Editing an antibody Fv against a CENP-V/GFA domain

The target is a CENP-V/GFA domain-containing protein from sordariomyceta, possibly just one domain of it.

Target sequence: MSQTVRHGSCLCESIQFTVKGEPEKVLLCYCRDCSKNAGGPYQISAKFHATTVKIAKGEDLLRQFTIAKTNSGFEKHKIFCKACGCTLWTIPMSHAGEKYIVRTSLLDGGSVMRVL

Starting Fv: VH: QVQLQQSDAELVKPGASVKISCKASGYTSTDYLIHWAKQKPEQGLEWIGYIDLDDGDTKYNEKFKGKATLTADKSSSTAYMQLNSLTSEDSAVYFCKRYSPAHWGQGTTLTVSS VL: DIQMTQSPASLSVSVGETVTITCRASENGLWPLAWYQQKQGKSPQLLVYAASHLADGVPSRFSGSGSGTQYSLKINSLQSEDFGSYYCQHEFFLRLTFGGGTRLEIK

The predicted pose of the binder on its target:
């Protein structure tokens, strides 16, 4: 039925997006790629199905960087804002591109999402 | 099992409008996106846009803005595509499809003839 | 806008042969790439999604590969039921782009 809608944006707020419903999982990752991407020792992300993540504004500012060498053997795609460099989510091909791993810090209320 | 049932073939005159339907049944728990595509005889597929049956959200291929209008009736799980100001260039088979897993309707043939 | 160039446009081959169809994006590839089979008068059916994942029920003689701007569909030991048209499909945040198609005909 009706689901919670959360709003999110990149650092410069030119890209605005929504996520619908609860994430499948909230993850905390210490791997080197996540550490580099976060600029800290770990990254907290929430896993959503692709159709629940909608671009509301700034779609033309989205850019992709592909990480071809991963431990899973599948590519993953880092999605970021070309204007401010802010990473919004990663799309791992280990899930056939159907899961978006969204950085929780970009979501309104995302700082209180818990790793379960 | 997912089923997409489209409305019957249409024969219309230039300048008219037509509304094609796509009823989803059998399975709706994971994905409410319905895409639409056009295929002229012996030609490829061309994406028109999508509609989310859950909340009515739409996105269009720029080429079809003004030509196609996507609407939905959530209670009947039915997507609609209206095509306006028809010309012979609009004669084609029109498909609806689910986003994931990808499943296609049977197609609706539109013939625009004077 | 990203354009998909699919080749060959048509191919005449015999049962038992191996076929490779390619799909090239005009810029770095966008996600995800799918392959469809369409028999004449029928709707398309999914063969491969996410470049290399076989859809349920698709015979193992089909395989997809590629990344970036170059993708391929390979059909090993072609069967009589494999004749028809093949399309690649590309996606950018729920926007779809289709390749021009490849008609596979019996020799």
């Amino acid at each position: 039925m009706s689901q919670t809608v959360r709003h999110g944006s990149c650092l410069c707020e030119s890209i605005q997006f929504t996520v619908k419903g609860e994430p499948e999982k909230v993850l905390l990752c210490y791997c080197r790629d996540c550490s580099k991407n976060a600029g800290g020792p770990y990254q907290i992300s929430a896993k959503f199905h692709a159709t629940t993540v909608k671009i509301a504004k700034g779609e033309d500012l989205l850019r992709q960087f592909t990480i071809a060498k991963t431990n899973s053997g599948f590519e993953k795609h880092k999605i970021f804002c070309k204007a401010c460099g802010c990473t919004l989510w990663t799309i791992p091909m280990s899930h056939a591109g159907e899961k978006y791993i969204v950085r929780t810090s970009l979501l309104d209320g995302g700082s209180v999402m818990r790793v379960l | 099992q997912v089923q997409l049932q489209q409305s019957d073939a249409e024969l219309v005159k230039p300048g008219a409008s037509v509304k094609i339907s796509c009823k989803a049944s059998g399975y709706t728990s994971t994905d409410y996106l319905i895409h639409w595509a056009k295929q002229k005889p012996e030609q490829g597929l061309e994406w028109i846009g999508y509609i989310d049956l859950d909340d009515g959200d739409t996105k269009y291929n720029e080429k079809f803005k003004g030509k196609a209008t996507l609407t939905a009736d959530k209670s009947s799980s039915t997507a609609y595509m209206q095509l306006n100001s028809l010309t012979s260039e609009d004669s084609a088979v029109y498909f609806c499809k689910r986003y994931s897993p990808a499943h296609w309707g049977q197609g609706t043939t539109l013939t625009v003839s004077s | 806008d990203i354009q998909m160039t699919q080749s060959p446009a048509s191919l005449s081959v015999s049962v038992g042969e191996t076929v490779t169809i390619t799909c090239r994006a005009s810029e770095n590839g966008l996600w995800p790439l799918a392959w469809y089979q369409q028999k004449q008068g029928k709707s398309p059916q999914l063969l491969v999604y996410a470049a290399s994942h076989l859809a349920d029920g698709v015979p193992s003689r089909f395989s997809g590969s590629g990344s970036g701007t170059q993708y391929s569909l390979k059909i090993n030991s072609l069967q009589s039921e494999d004749f028809g048209s093949y399309y690649c499909q590309h996606e950018f945040f729920l926007r779809l782009t289709f390749g021009g198609g490849t008609r596979l005909e019996i020799k």

Residues are numbered sequentially along each chain, not by an antibody scheme. All structures and binding effects here are computed, not measured.

In the starting design, VH Asp52, Asp54, Asp55 and Asp57 of CDR-H2 form salt bridges with the target's Lys20 and Lys54. VH Leu33 and Tyr99 rest on target Thr51, in a helix, and VH Ser100 hydrogen-bonds to target Glu98. VH Lys59 and VL Arg95 pair with target Glu59.

VL Phe93 lies on a hydrophobic patch of the target's strands, formed by Leu62, Ile79, Trp89 and Tyr100. VL Trp31 meets target His77 and Met93, while VL Tyr49, Ala50 and His53 cover the target's loop residues Ala96 and Phe74. Each mutant is built on the best design so far, the incumbent, and compared with it.

With VH Y50D, predicted binding comes out weaker than for the incumbent. Tyr50 in CDR-H2 only grazes target Lys54, and the shorter aspartate finds no stable partner. VH gains packing on target His49 and a bridge from Asp55 to Lys54, but the VH Lys59 bridge to Glu59 and VL Leu94 packing on Lys54 disappear. The ring may support its neighbours.

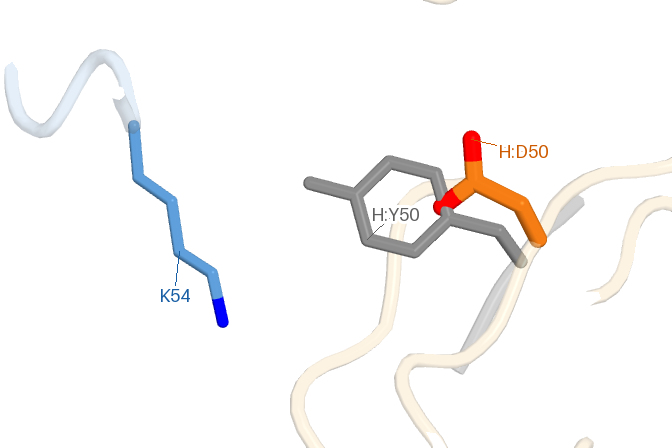
VH Y50D near target Lys54, with the old side chain gray, the new one orange and target residues blue. Each close-up shows one of several predicted models, with close polar atoms joined by dashes; the description keeps to bonds found in a majority of the models.

Modelled binding by the VH L33Q mutant trails the incumbent's by a wide margin. Leu33 in CDR-H1 packs against target Thr51, whereas with glutamine the complex has no reliable placement. A polar amide is probably a poor substitute for leucine against the threonine methyl group.

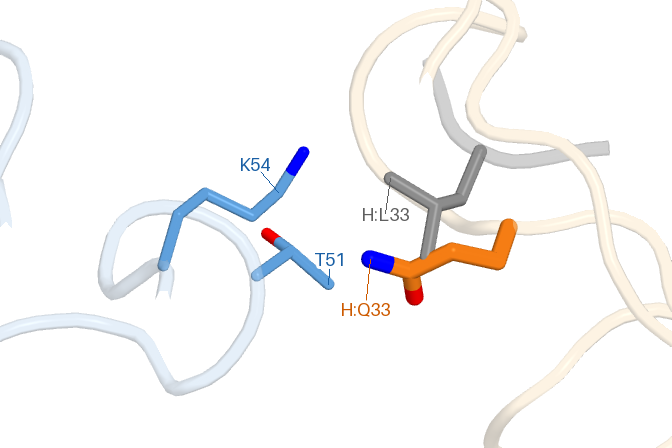
VH L33Q with target Thr51 and Lys54.

The pair VH Y99L/VL W31Y is predicted to be detrimental to binding. It shrinks the CDR-H3 side chain on target Thr51 and the CDR-L1 side chain on target His77 and Met93. The resulting pose is uncertain, and neither edit can be blamed individually.

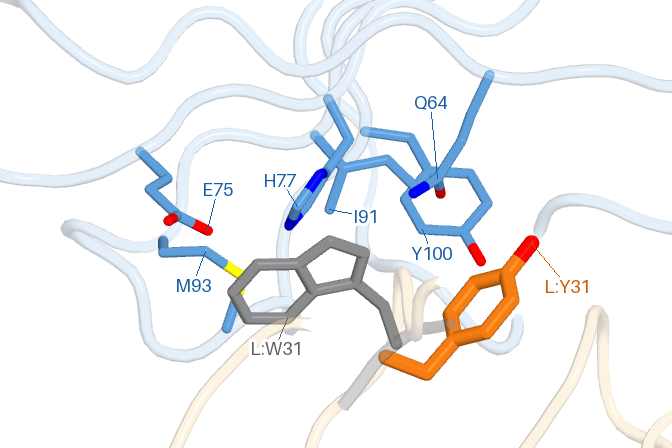
VL W31Y with target Gln64, Glu75, His77, Ile91, Met93 and Tyr100.

With VH Y99D/VL G29S, computed binding is much weaker than the incumbent's. Before the edits, VH Tyr99 covers target Thr51 and the VL Gly29 backbone hydrogen-bonds to target Gln64. Afterwards no dependable pose emerges. Replacing a ring with a carboxylate could be costly, although the serine may contribute.

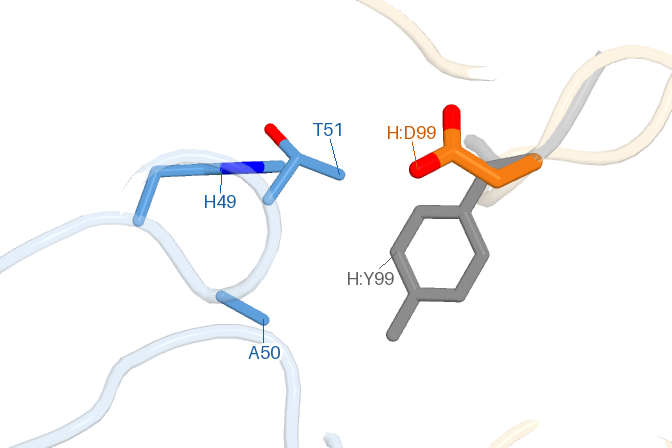
VH Y99D, laid onto the incumbent's pose, with target His49, Ala50 and Thr51.

The VL A50I/H53V mutant falls behind the incumbent in predicted binding. In CDR-L2, Ile50 keeps alanine's contact with target Ala96 and adds Met93, but Val53 loses the packing that histidine makes on target Phe74. The extra hydrophobic bulk apparently does not make up for that ring contact, though the edits are not tested separately.

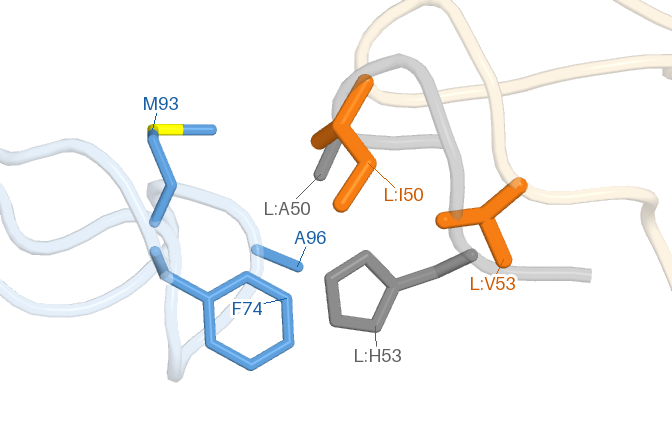
VL A50I/H53V with target Phe74, Met93 and Ala96.

The combination VH Y99H/VL Y49L is predicted to harm binding severely. The tyrosines it replaces rest on target Thr51 and Ala96 respectively, the latter reaching out from the VL framework. The mutant cannot be placed with confidence, and either smaller side chain could be responsible.

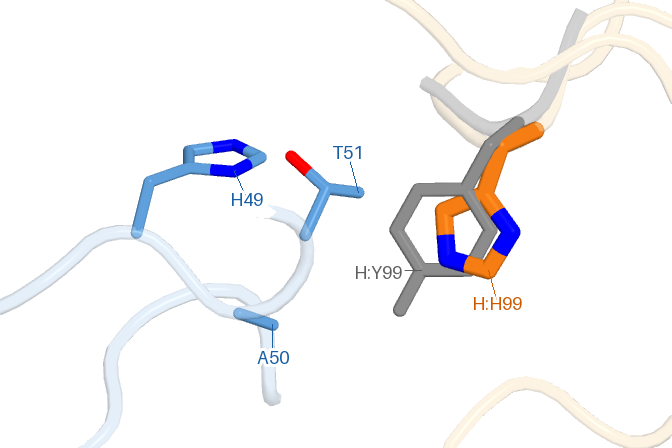
VH Y99H with target His49, Ala50 and Thr51.

With VL W31N, modelled binding comes out about equal to the incumbent's. Asparagine still packs on target His77 and Met93 and adds a hydrogen bond to Glu75, which may offset the smaller surface. The indole seems dispensable in this pose, but the edit brings no clear gain and Trp31 stays.

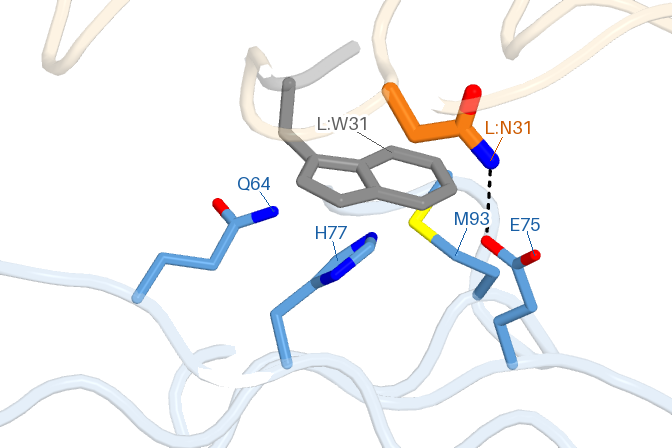
VL W31N with target Gln64, Glu75, His77 and Met93.

Predicted binding by the VH Y99F mutant surpasses the incumbent's. Tyrosine packs only on target Thr51, while phenylalanine also reaches His49, Ala50 and Glu98. Losing the hydroxyl plausibly lets the ring settle more closely. Elsewhere, VL Trp31 gains packing on target Gln64 and VL Leu94 on Thr51, while VH Ser100 loses its hydrogen bond to Glu98. This mutant becomes the incumbent.

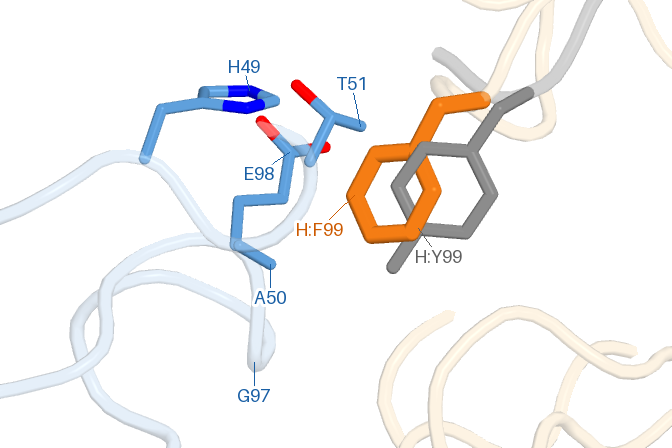
VH Y99F with target His49, Ala50, Thr51, Gly97 and Glu98.

Applied to this new incumbent, VL P32V/F93N is predicted to benefit binding. Pro32 in CDR-L1 only brushes target Met93 and Ala96, whereas valine packs on Gly97. In CDR-L3, Phe93 gives up target Ile55, Leu62, Ile79, Trp89 and Tyr100, and asparagine instead packs against and hydrogen-bonds to Glu59.

VL Trp31 meanwhile trades its packing on target Gln64 for Leu62 and Tyr100. One reading is that the indole takes over part of the vacated hydrophobic patch while the asparagine adds a polar contact. Both edits are carried forward, with their separate effects unknown.

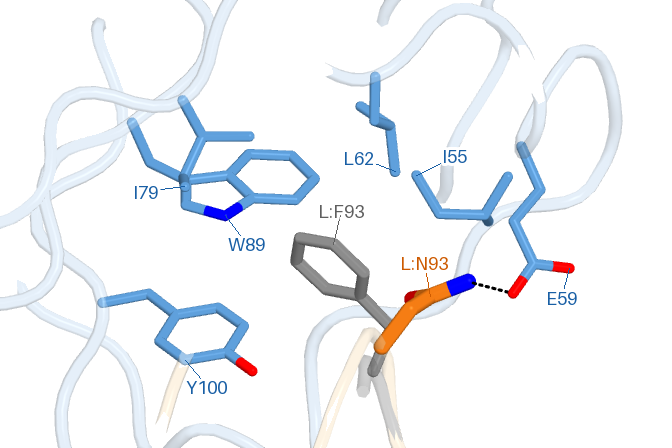
VL F93N with target Ile55, Glu59, Leu62, Ile79, Trp89 and Tyr100.

With VL L94W, predicted binding drops far below the incumbent's. Leucine at this CDR-L3 position packs on target Lys54. Tryptophan lies on Ala50 and Thr51 instead, and VL Val32 loses target Gly97. The indole may be too bulky to sit here while preserving the Lys54 contact.

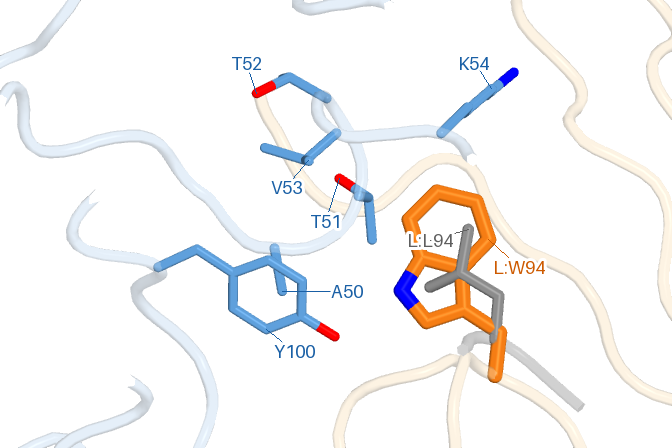
VL L94W with target Ala50, Thr51, Thr52, Val53, Lys54 and Tyr100.

The VH L33D/VL N93V mutant lags far behind the incumbent in computed binding, with no trustworthy pose. Aspartate puts a charge where leucine meets target Thr51, and valine cannot make asparagine's side-chain hydrogen bond to target Glu59. The earlier glutamine result makes VH position 33 a suspect, but both edits may matter.

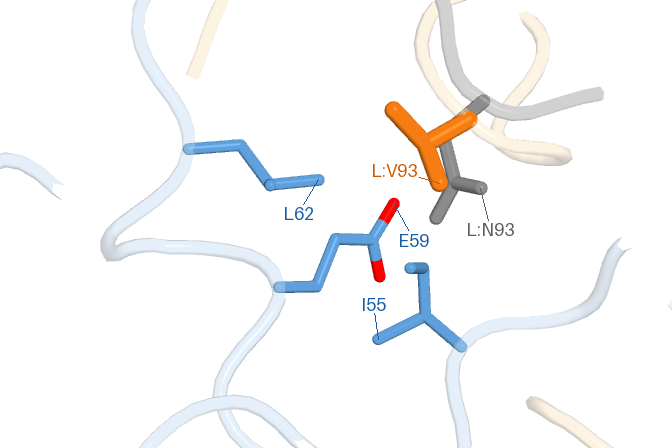
VL N93V with target Ile55, Glu59 and Leu62.

The edits VH D55G/S100D are predicted to be strongly detrimental, leaving the pose unresolved. Glycine removes the Asp55 salt bridge to target Lys20. In CDR-H3, aspartate replaces a serine lying just within reach of target Glu98. Lost attraction and new repulsion are both plausible causes.

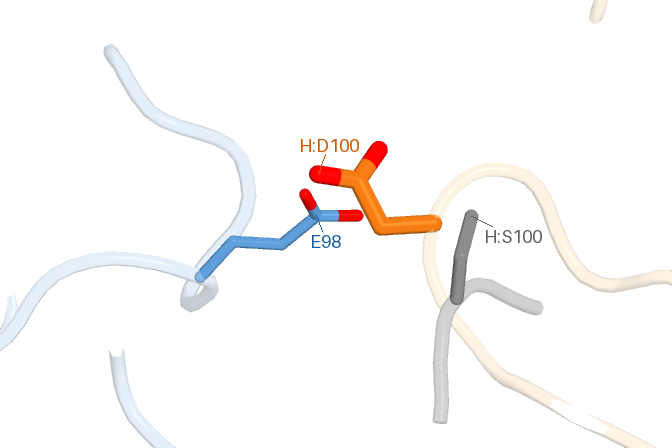
VH S100D, laid onto the incumbent's pose, with target Glu98.

With VH Y50F/D52G, modelled binding is weaker than the incumbent's. Asp52 bridges target Lys20 and Lys54, and Tyr50 lightly touches Lys54, but neither replacement holds a steady contact. VL Val32 and Ala50 also lose target Gly97 and Ala96. The missing carboxylate is the likelier cause, although it is not isolated.

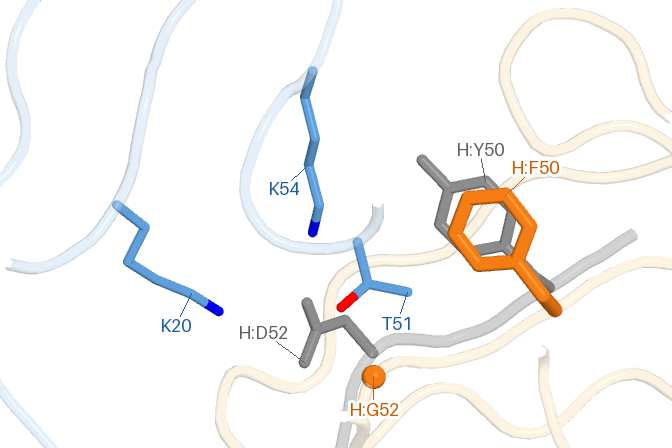
VH Y50F/D52G with target Lys20, Thr51 and Lys54.

Predicted binding by the VH L33P mutant falls well short of the incumbent's, and no convincing pose replaces the one with leucine on target Thr51. Proline is nonpolar, but it has less reach and constrains the backbone. Taken with glutamine and aspartate, this suggests that the site needs leucine's shape as well as its hydrophobicity.

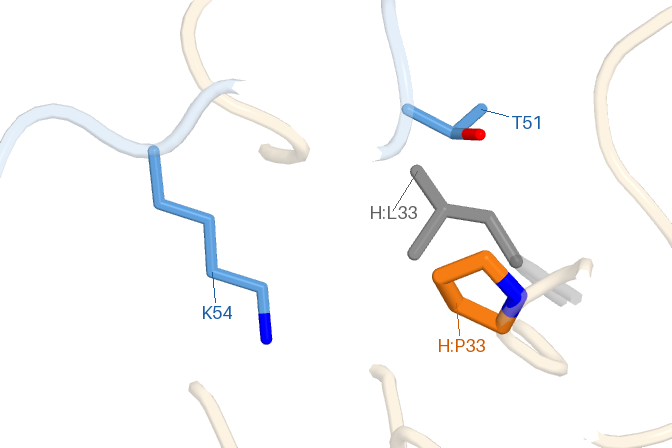
VH L33P with target Thr51 and Lys54.

On its own, VH F99G is predicted to damage binding greatly. It deletes the ring that lies on target His49, Ala50, Thr51 and Glu98, and the placement becomes unreliable. Glycine probably leaves a gap and makes CDR-H3 more flexible.

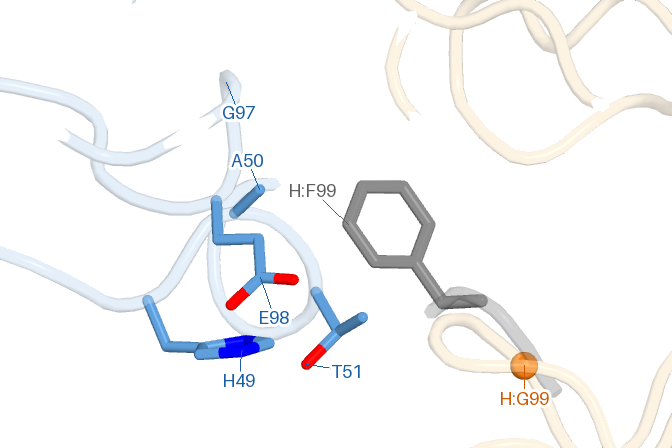
VH F99G with target His49, Ala50, Thr51, Gly97 and Glu98.

With VL G29R/L94F, predicted binding comes out stronger than for the incumbent. Phe94 keeps leucine's contact with target Lys54 and adds Ala50 and Thr51, spanning both sites where tryptophan did not. Arg29 replaces a glycine that skims target Gln64 and sits near the like-charged Arg63, while VH Asp52 loses its bridge to Lys20. The contacts offer no reason for the arginine to help, so the phenylalanine is the more plausible, though unproven, source of the gain. Both edits enter the incumbent.

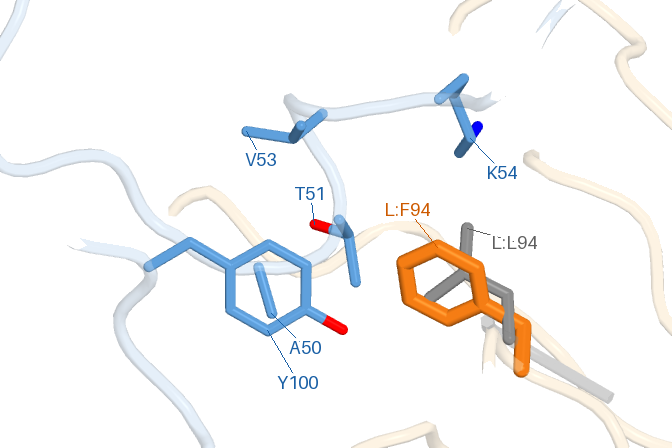
VL L94F with target Ala50, Thr51, Val53, Lys54 and Tyr100.

Modelled binding by the VH F99H/VL L30V mutant resembles the incumbent's. Valine preserves the backbone hydrogen bond from VL position 30 to target Gln64. Histidine only grazes target Thr51, where phenylalanine packs on Ala50, Thr51 and Glu98, and VH Thr30 and Asp31 lose contacts around target His49 and Thr51. These losses do not explain the even outcome. Histidine is evidently tolerable in this background, but neither edit is kept.

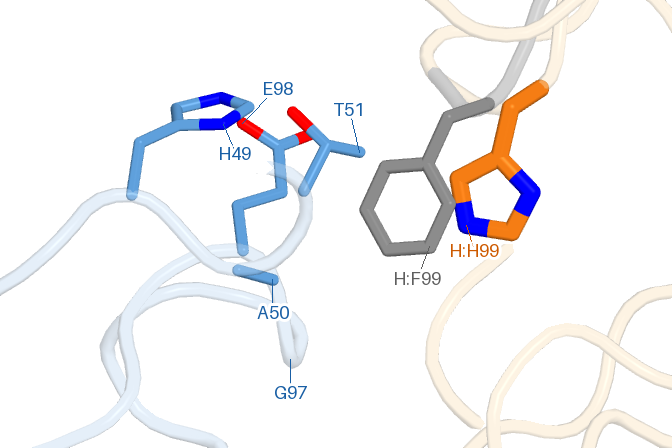
VH F99H with target His49, Ala50, Thr51, Gly97 and Glu98.

The best design overall carries VH Y99F and VL G29R/P32V/F93N/L94F. It is predicted to bind far better than the start, with a confidently modelled interface.

Final Fv: VH: QVQLQQSDAELVKPGASVKISCKASGYTSTDYLIHWAKQKPEQGLEWIGYIDLDDGDTKYNEKFKGKATLTADKSSSTAYMQLNSLTSEDSAVYFCKRFSPAHWGQGTTLTVSS VL: DIQMTQSPASLSVSVGETVTITCRASENRLWVLAWYQQKQGKSPQLLVYAASHLADGVPSRFSGSGSGTQYSLKINSLQSEDFGSYYCQHEFNFRLTFGGGTRLEIK

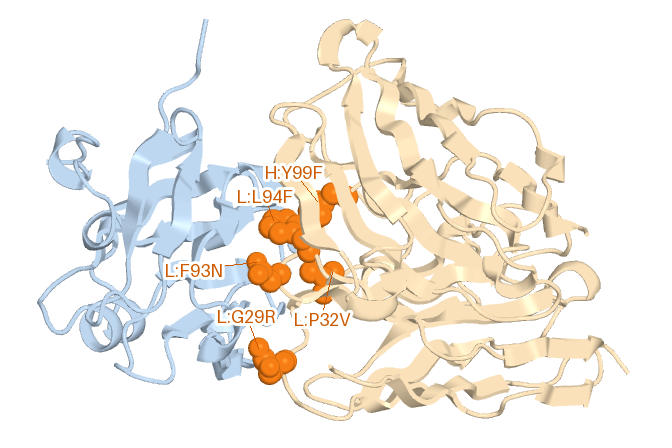
The final complex, with the target pale blue, the binder pale orange and side chains that differ from the start shown as orange spheres.

The predictions favor well-fitted nonpolar side chains around the target's Ala50 and Thr51. That means leucine at VH 33, a ring at VH 99 (phenylalanine beats tyrosine, and histidine can be tolerated), and phenylalanine at VL 94, where it also reaches target Lys54.

They also favor keeping the CDR-H2 aspartates opposite target Lys20 and Lys54, with VH Tyr50 beside them. Target Glu59 is met by VH Lys59, VL Arg95 and a hydrogen-bonding asparagine at VL 93. In the final design, VL Trp31 covers the target's Leu62, Ile79, Trp89, Ile91 and Tyr100 and hydrogen-bonds to Gln64, though its replacement is not tested in that arrangement. VL Tyr49, Ala50 and His53 hold the loops at target Ala96 and Phe74.

The clearest things to avoid, by these predictions, are glutamine or proline at VH 33, glycine at VH 99, aspartate at VH 50 and tryptophan at VL 94. Paired edits also caution against removing CDR-H2 carboxylates, placing acids beside target Thr51 or Glu98, and giving up the rings at VL 49 and 53.